# Fitting a nanobody to a Streptomyces DUF6881 protein

How do you grip a surface where acidic side chains lie among aromatic and aliphatic ones? Covering nonpolar groups is usually favorable, but taking water away from a carboxylate has a price. That is the problem posed by our target, a DUF6881 domain-containing protein from Streptomyces.

Nothing here is measured: the structures and the effects on binding are all computed predictions.

Here is the target: MERAKFVEYWKVDWLHDFQNEPTRFYSEIGHDGYEVRKIQHYRDGRRLKADEFHESAEIGLSEIPVGAIEDVASQPDFAACLINREEFEQAWQSASWSTGVSGSPSKET

And here is the starting nanobody: QLQLVESGGGLVQAGGSMRLSCAASRNYRNYIMGWHRQAPGKQRELVAKIGNESPEYADSVKGRFTISRDNTKNTVYLQMNSLKVEDTAVYYCAARWILGVHTYWGQGTQVTVSS

Predicted starting complex, target first:
Amino acid sequence: MERAKFVEYWKVDWLHDFQNEPTRFYSEIGHDGYEVRKIQHYRDGRRLKADEFHESAEIGLSEIPVGAIEDVASQPDFAACLINREEFEQAWQSASWSTGVSGSPSKET
Amino acid sequence: QLQLVESGGGLVQAGGSMRLSCAASRNYRNYIMGWHRQAPGKQRELVAKIGNESPEYADSVKGRFTISRDNTKNTVYLQMNSLKVEDTAVYYCAARWILGVHTYWGQGTQVTVSS
């Protein structure tokens, strides 16, 4: 087992004028560099969350290692910073699963 | 690993139209998908990119090119209209996780615009 990677928590603001794209992300990044939990905030006030067992068409975890936050922060349309677990958990508690609205009663899967 | 397969390139007369397709091997819902191009002797440049439904275009193609995606088919499209000789290039499909900086590239498809 790999020793001693800390879990990181990211807050990333995406600066844009689109109505239906997320404007803020919170990410919990596991020891292997993959996203473990994610929260997305939208301009209309929605706050969606996802984890390994609860993904949807609107929100899902990264399928690749996320890389370094400094690389995200270097982009002009993004503002990114590390946050602590407490701030992440507050955002997590205020978010909802996306599947509660769009349910798929006829989904054969 | 995400794999991208382009199709639709070829030879077209100036003023004509062409549609490029890029099929992704995996779900890319939280990816920014895009098209870049590289003309001989030049650096690769962004042509268009799209998040979930929010396209952005290089100034040189605005009004002529349209990017779109169909998440049920894991496919992104580039509709190119009013093509000019300067649009001649190898066109590459690109994918980047929306919070990440690592770009996955397709192998490219040649577009040649003749007068």
């Amino acid at each position: 087992m790999e020793r001693a990677k800390f879990v990181e928590y990211w807050k990333v603001d995406w600066l844009h004028d689109f109505q239906n794209e997320p404007t803020r992300f919170y990410s919990e990044i596991g020891h292997d560099g993959y996203e473990v939990r994610k929260i997305q905030h939208y301009r209309d006030g929605r706050r969606l969350k996802a984890d390994e067992f609860h993904e949807s068409a609107e929100i899902g975890l990264s399928e690749i290692p996320v890389g370094a936050i400094e690389d995200v922060a270097s982009q002009p349309d993004f503002a990114a910073c590390l946050i602590n677990r407490e701030e992440f958990e507050q955002a997590w508690q205020s978010a909802s699963w996306s599947t509660g609205v769009s349910g798929s009663p006829s989904k054969e899967t | 690993q995400l794999q991208l397969v382009e199709s639709g390139g070829g030879l077209v007369q100036a003023g004509g139209s062409m549609r490029l397709s890029c099929a992704a091997s995996r779900n890319y819902r939280n990816y920014i998908m895009g098209w870049h191009r590289q003309a001989p002797g030049k650096q690769r440049e962004l042509v268009a990119k799209i998040g979930n439904e929010s396209p952005e275009y290089a100034d040189s193609v605005k009004g002529r090119f349209t990017i779109s995606r169909d998440n049920t088919k894991n496919t992104v499209y580039l509709q190119m209209n009013s093509l000019k000789v300067e649009d001649t290039a190898v066109y590459y499909c690109a994918a980047r996780w929306i919070l990440g900086v690592h770009t996955y590239w397709g192998q490219g498809t040649q577009v040649t615009v003749s007068s």

Numbering is sequential along each chain, with no antibody scheme. Every change is in the binder, and each candidate is built from the running best and compared with it.

## 1. Gly51→Gln

We begin in CDR2 with Gly51→Gln, which the calculation disfavors. Glycine only grazes the target's Glu21, and with glutamine the nanobody cannot be placed reliably, so we have no new contacts to explain the loss. The starting design remains the running best.

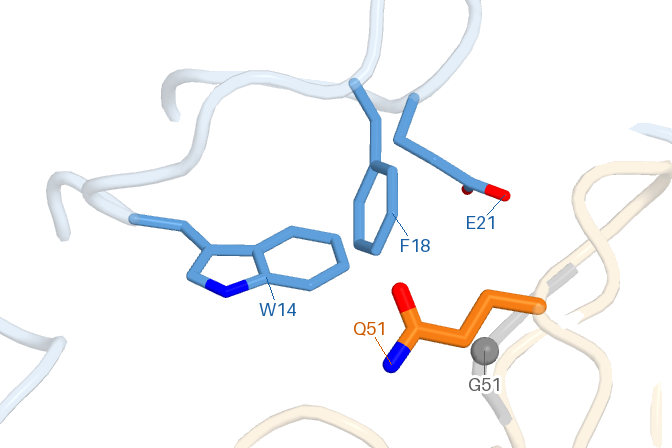
Gly51→Gln near Trp14, Phe18 and Glu21, with the old side chain gray, the new one orange and these target residues blue. Only one of the repeated predictions is pictured each time, with dashes for its possible hydrogen bonds; the text counts only contacts that most of the models share.

## 2. Trp97→Gly

Over in CDR3, Trp97→Gly is predicted to diminish binding. Tryptophan rests against the target's Ser62 and Val66, while the glycine variant has no dependable placement. Removing the ring probably sacrifices that packing and may loosen the loop.

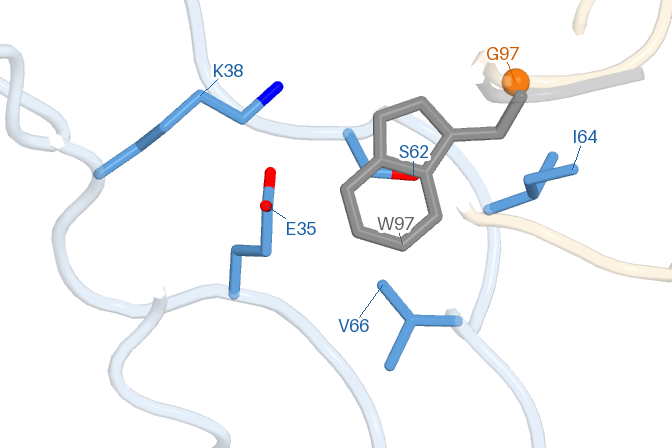
Trp97→Gly beside target residues Glu35, Lys38, Ser62, Ile64 and Val66.

## 3. Tyr31→Val and Ser54→Pro

Pairing Tyr31→Val in CDR1 with Ser54→Pro in CDR2 gives a predicted loss. Tyr31 only brushes the target's Glu63 and Ile64, whereas Ser54 lies against its Phe18 and Glu21 and makes a backbone hydrogen bond to Glu21. Proline lacks a backbone NH and could break that bond, but the new pose is uncertain and we cannot separate the two changes.

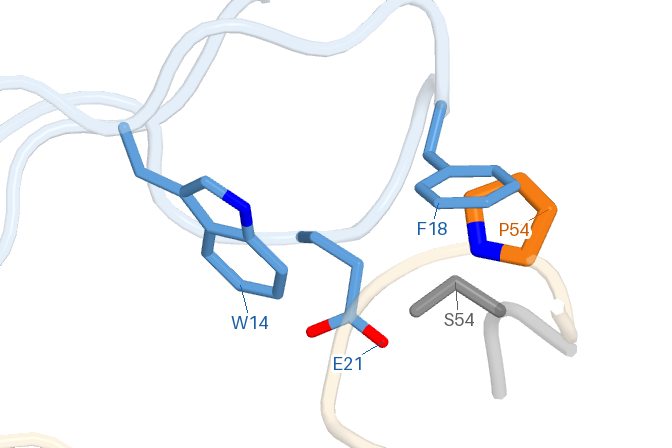
Ser54→Pro, laid onto the earlier design's pose, near target residues Trp14, Phe18 and Glu21.

## 4. Gly51→Phe

Gly51→Phe produces a large predicted gain. Where glycine offers almost no contact, phenylalanine presses against the target's Trp14 and Glu21. The binder's Ile98 also reaches target Phe78, although its Asn52 and Glu53 each give up a hydrogen bond.

The ring plausibly fills a space beside Trp14 that suits polar glutamine poorly. We carry Phe51 forward in the new running best.

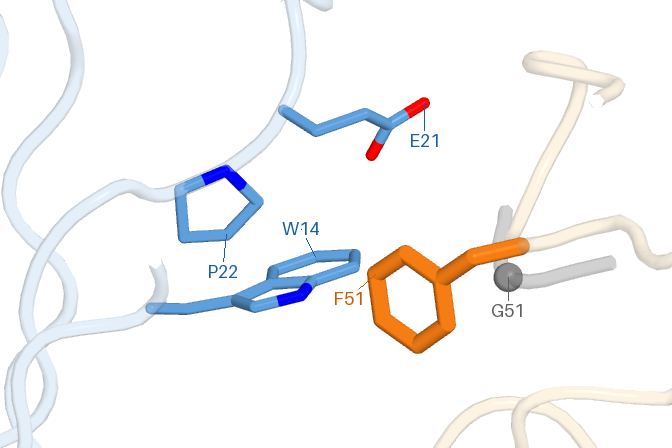
Gly51→Phe with target residues Trp14, Glu21 and Pro22.

## 5. Ser54→Phe and Ile98→Phe

Together, Ser54→Phe and Ile98→Phe are strongly disfavored by the calculation. In the running best, Ser54 hydrogen-bonds to target Glu21, and Ile98 in CDR3 nestles among the target's Trp14, Phe25 and Phe78. The variant yields no trustworthy pose. A lost polar contact or a crowded aromatic patch could be responsible.

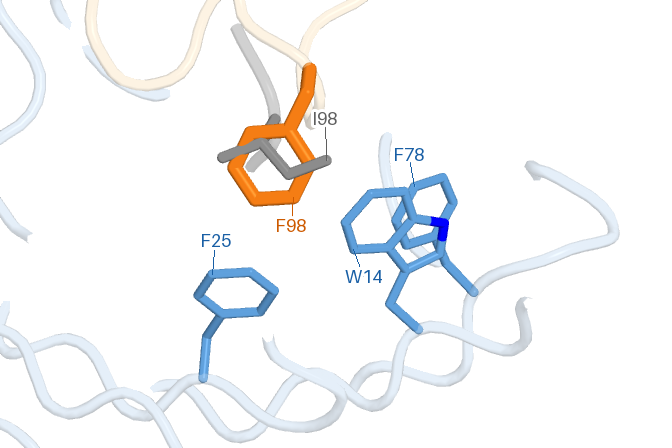
Ile98→Phe among target residues Trp14, Phe25 and Phe78.

## 6. Leu99→Ile

Leu99→Ile, a swap of isomers in CDR3, is predicted to be harmful. Both side chains touch the target's Val12 and Phe25, and the binder's Arg29 and Trp97 even add contacts, with target Ser56 and Leu61 respectively. So the contacts do not explain this result; branching nearer the backbone may simply fit less well.

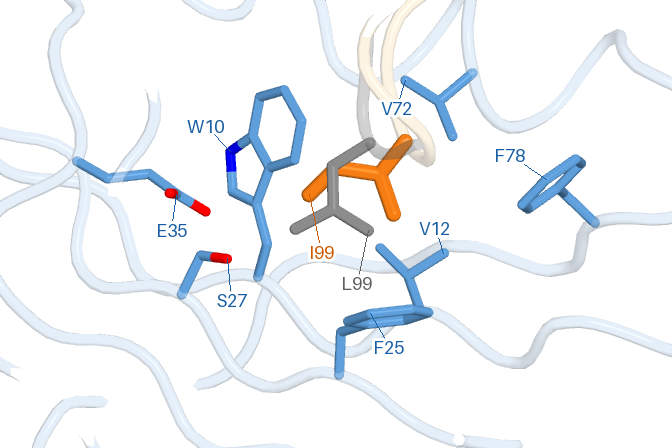
Leu99→Ile amid target residues including Trp10, Val12, Phe25 and Phe78.

## 7. Arg29→Asn

In CDR1, Arg29→Asn brings a predicted loss. Arginine forms a salt bridge with the target's Glu55, hydrogen-bonds to the backbone of Ser56 and lies along Ala57 and Gly60. Asparagine keeps only the Ala57 contact, apparently lacking the reach and charge that suit this acidic loop.

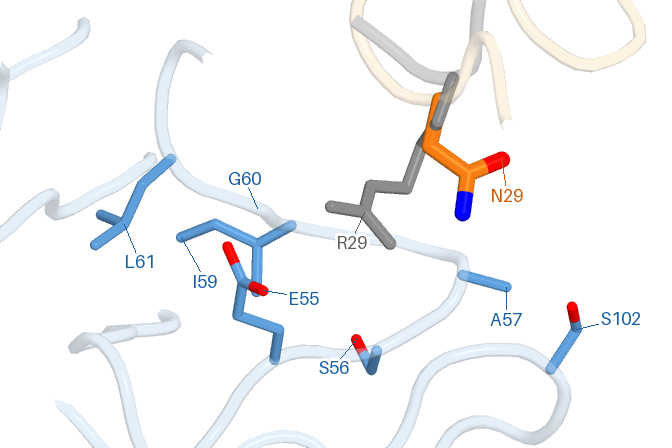
Arg29→Asn beside target residues including Glu55, Ser56, Ala57 and Gly60.

## 8. Ser54→Ile

Ser54→Ile, on its own, is predicted to diminish binding sharply. Serine touches the target's Phe18 and hydrogen-bonds to its Glu21; with isoleucine, no convincing arrangement emerges. A branched hydrocarbon cannot replace that bond and is probably a poor neighbor for the carboxylate.

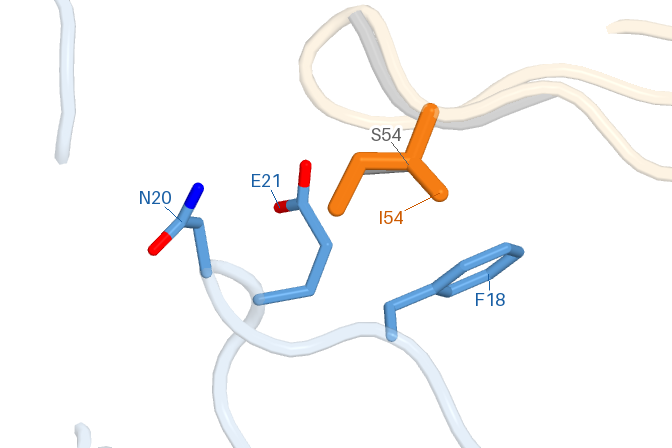
Ser54→Ile, laid onto the earlier design's pose, near target residues Phe18, Asn20 and Glu21.

## 9. Phe51→Leu

With Phe51→Leu, the candidate is disfavored by the calculation. Leucine meets the same target residues, Trp14 and Glu21, and the binder's Arg29 adds contact with target Ser56, so no missing partner explains the loss. Perhaps a flat ring matches the tryptophan better than a branched chain does. Phe51 stays.

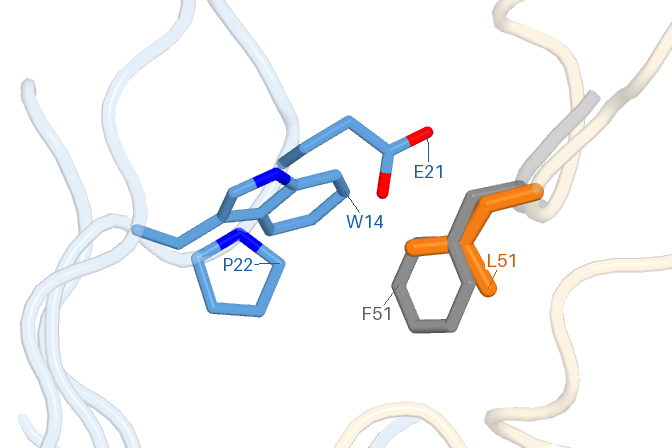
Phe51→Leu next to target residues Trp14, Glu21 and Pro22.

## 10. Arg26→Tyr and Gly100→Asn

Combining Arg26→Tyr in CDR1 with Gly100→Asn in CDR3 is predicted to be harmful. Arg26, salt-bridged to target Glu63 in the starting design, only skims the surface in the running best, and tyrosine finds no lasting partner. Asn100 touches target Val66, where glycine just brushes target Gln75.

Losing positive charge or glycine's flexibility might matter, but the contacts do not tell us which change is at fault.

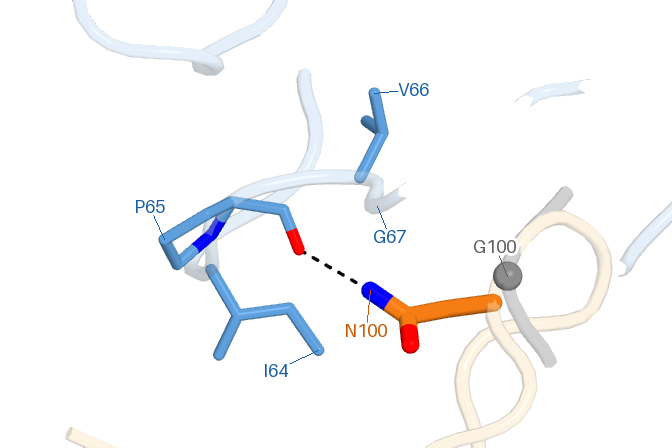
Gly100→Asn alongside target residues Ile64, Pro65, Val66 and Gly67.

## 11. Arg96→Val

Arg96→Val in CDR3 comes out as a predicted loss. Arginine hydrogen-bonds to the target's Gln75, while valine, short and nonpolar, makes no consistent contact. The missing bond is the likeliest explanation.

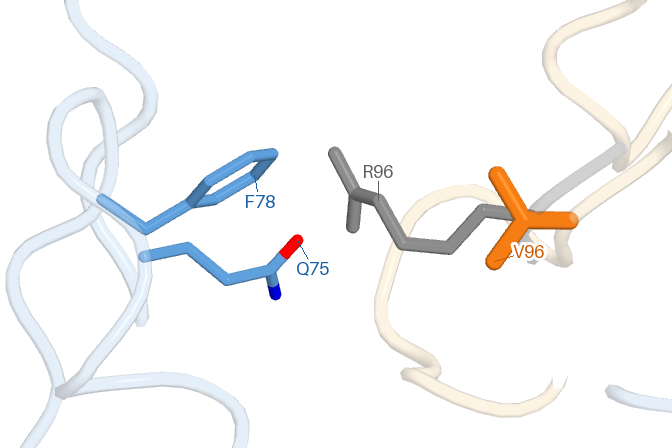
Arg96→Val with target residues Gln75 and Phe78.

## 12. Trp97→Tyr

Next door, Trp97→Tyr is predicted to boost binding. Tryptophan leans on the target's Glu35, Ser62 and Val66. Tyrosine gives up Val66 but keeps the other two, and adds hydrogen bonds to Glu35, Lys38 and the backbone of Ser62.

A ring tipped with a hydroxyl, which can both donate and accept, seems well suited to this polar patch. Tyr97 joins Phe51 in the running best.

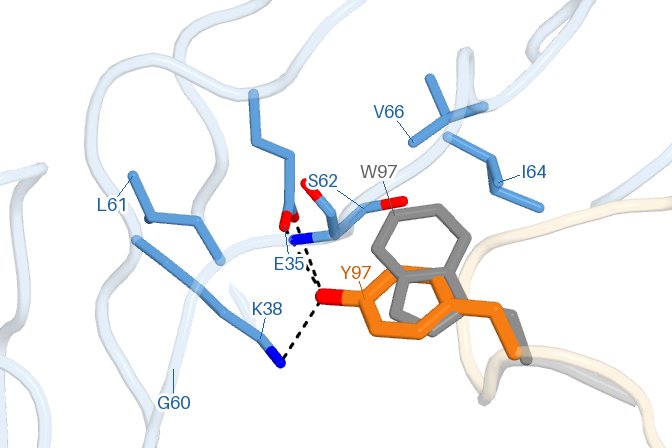
Trp97→Tyr among target residues including Glu35, Lys38, Ser62 and Val66.

## 13. Arg29→Asn and Phe51→Leu

Making Arg29→Asn and Phe51→Leu at once gives a large predicted loss. Asn29 touches target Ala57 and bonds to its backbone, but the salt bridge to Glu55 is gone. Leu51 still meets target Trp14 and Glu21. Elsewhere, the binder's Asn30 loses its hydrogen bond to target Lys38, and its Val101 parts from target Val72. Each change is disfavored alone, so both probably contribute.

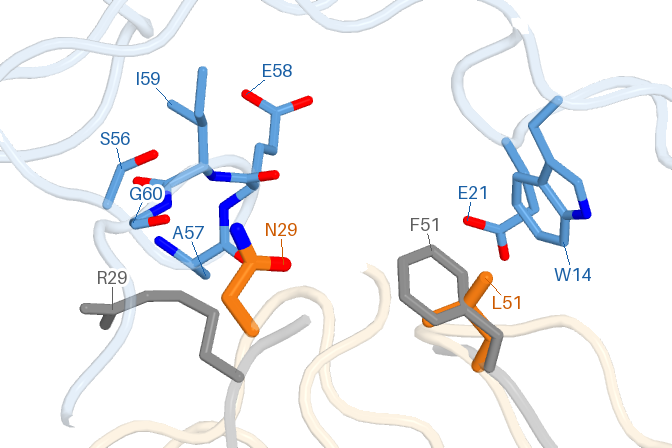
Arg29→Asn and Phe51→Leu with target residues including Trp14, Glu21, Ser56 and Ala57.

## 14. Arg96→Met

Arg96→Met is predicted to diminish binding. Methionine only grazes the target's Gln75, to which arginine hydrogen-bonds. Taken with valine, this suggests that length is not enough and that arginine's charged, hydrogen-bonding tip matters.

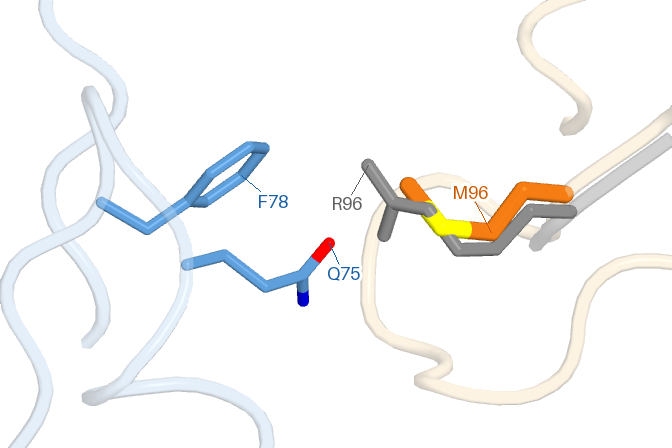
Arg96→Met near target residues Gln75 and Phe78.

## 15. Glu53→Tyr and Ser54→Glu

Back in CDR2, Glu53→Tyr with Ser54→Glu is favored by the calculation. Glu53 hardly engages the target, whereas Tyr53 lies against its Asn20, Glu21 and Glu58 and hydrogen-bonds to Glu58. Glu54 keeps serine's packing with target Phe18 and Glu21, and bonds to Asn20 and the backbones of Gln19 and Asn20.

Binder residues 52 to 54 now all hold target Glu21 through backbone hydrogen bonds, replacing side-chain bonds from Asn52 and Ser54. This wider network may explain the gain, though neither change can take sole credit. Both enter the running best.

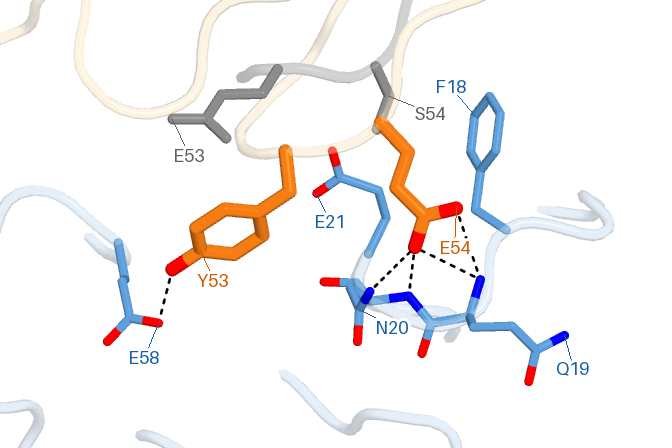
Glu53→Tyr and Ser54→Glu with target residues Phe18, Gln19, Asn20, Glu21 and Glu58.

## 16. Pro55→Thr

One position along, Pro55→Thr is predicted to be harmful. Proline scarcely meets target Phe18, and threonine has no stable contact. Yet the binder's Glu54 loses its hydrogen bonds to target Gln19 and Asn20, suggesting that proline's rigidity holds its neighbor in place. We keep Pro55.

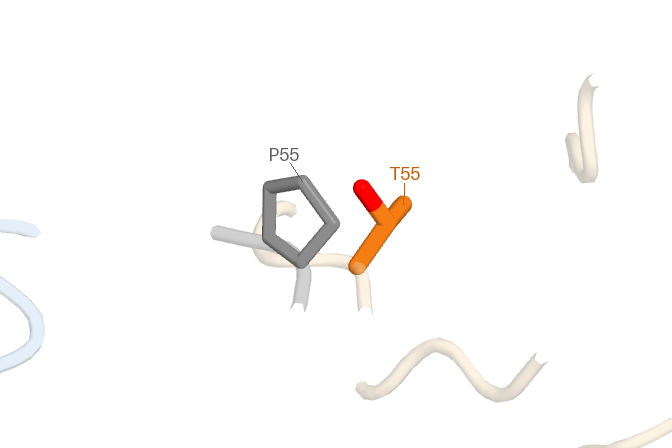
Pro55→Thr, with no target residue close enough to be drawn.

## What this target wants from a binder

The best design overall is candidate 15, carrying Gly51→Phe, Glu53→Tyr, Ser54→Glu and Trp97→Tyr. It represents a large predicted gain over the start, and its interface is modelled with confidence.

Here is its sequence: QLQLVESGGGLVQAGGSMRLSCAASRNYRNYIMGWHRQAPGKQRELVAKIFNYEPEYADSVKGRFTISRDNTKNTVYLQMNSLKVEDTAVYYCAARYILGVHTYWGQGTQVTVSS

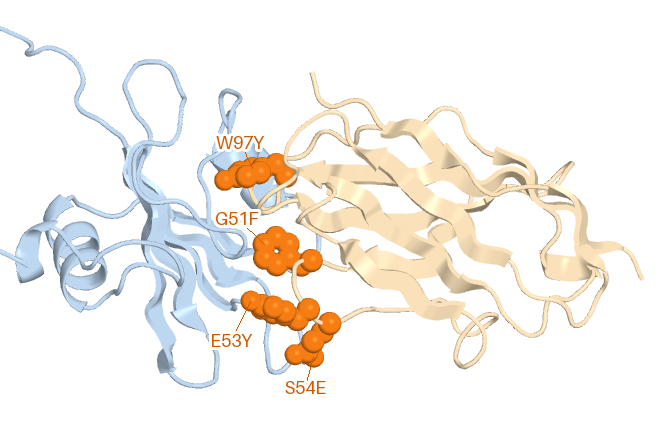
The whole final complex, with the target pale blue, the binder pale orange and side chains that differ from the start as orange spheres.

The predictions favor a closely fitted nonpolar center: an aromatic ring at binder position 51 against target Trp14, with the binder's Ile98 and Leu99 covering the target's Val12, Phe25 and Phe78.

Around it, they favor polar partners. Arginines at binder positions 29 and 96 reach target Glu55 and Gln75 respectively, and tyrosine at 97 bonds to target Glu35 and Lys38. In CDR2, the pair Tyr53 and Glu54, apparently braced by Pro55, engages the target loop from Phe18 to Glu21.

They argue against glutamine or leucine at 51, a branched hydrocarbon at 54, glycine at 97, isoleucine at 99, and trading either of those arginines for the neutral residues tried. Even a proline with almost no contact of its own appears worth keeping when its neighbor's hydrogen bonds depend on it.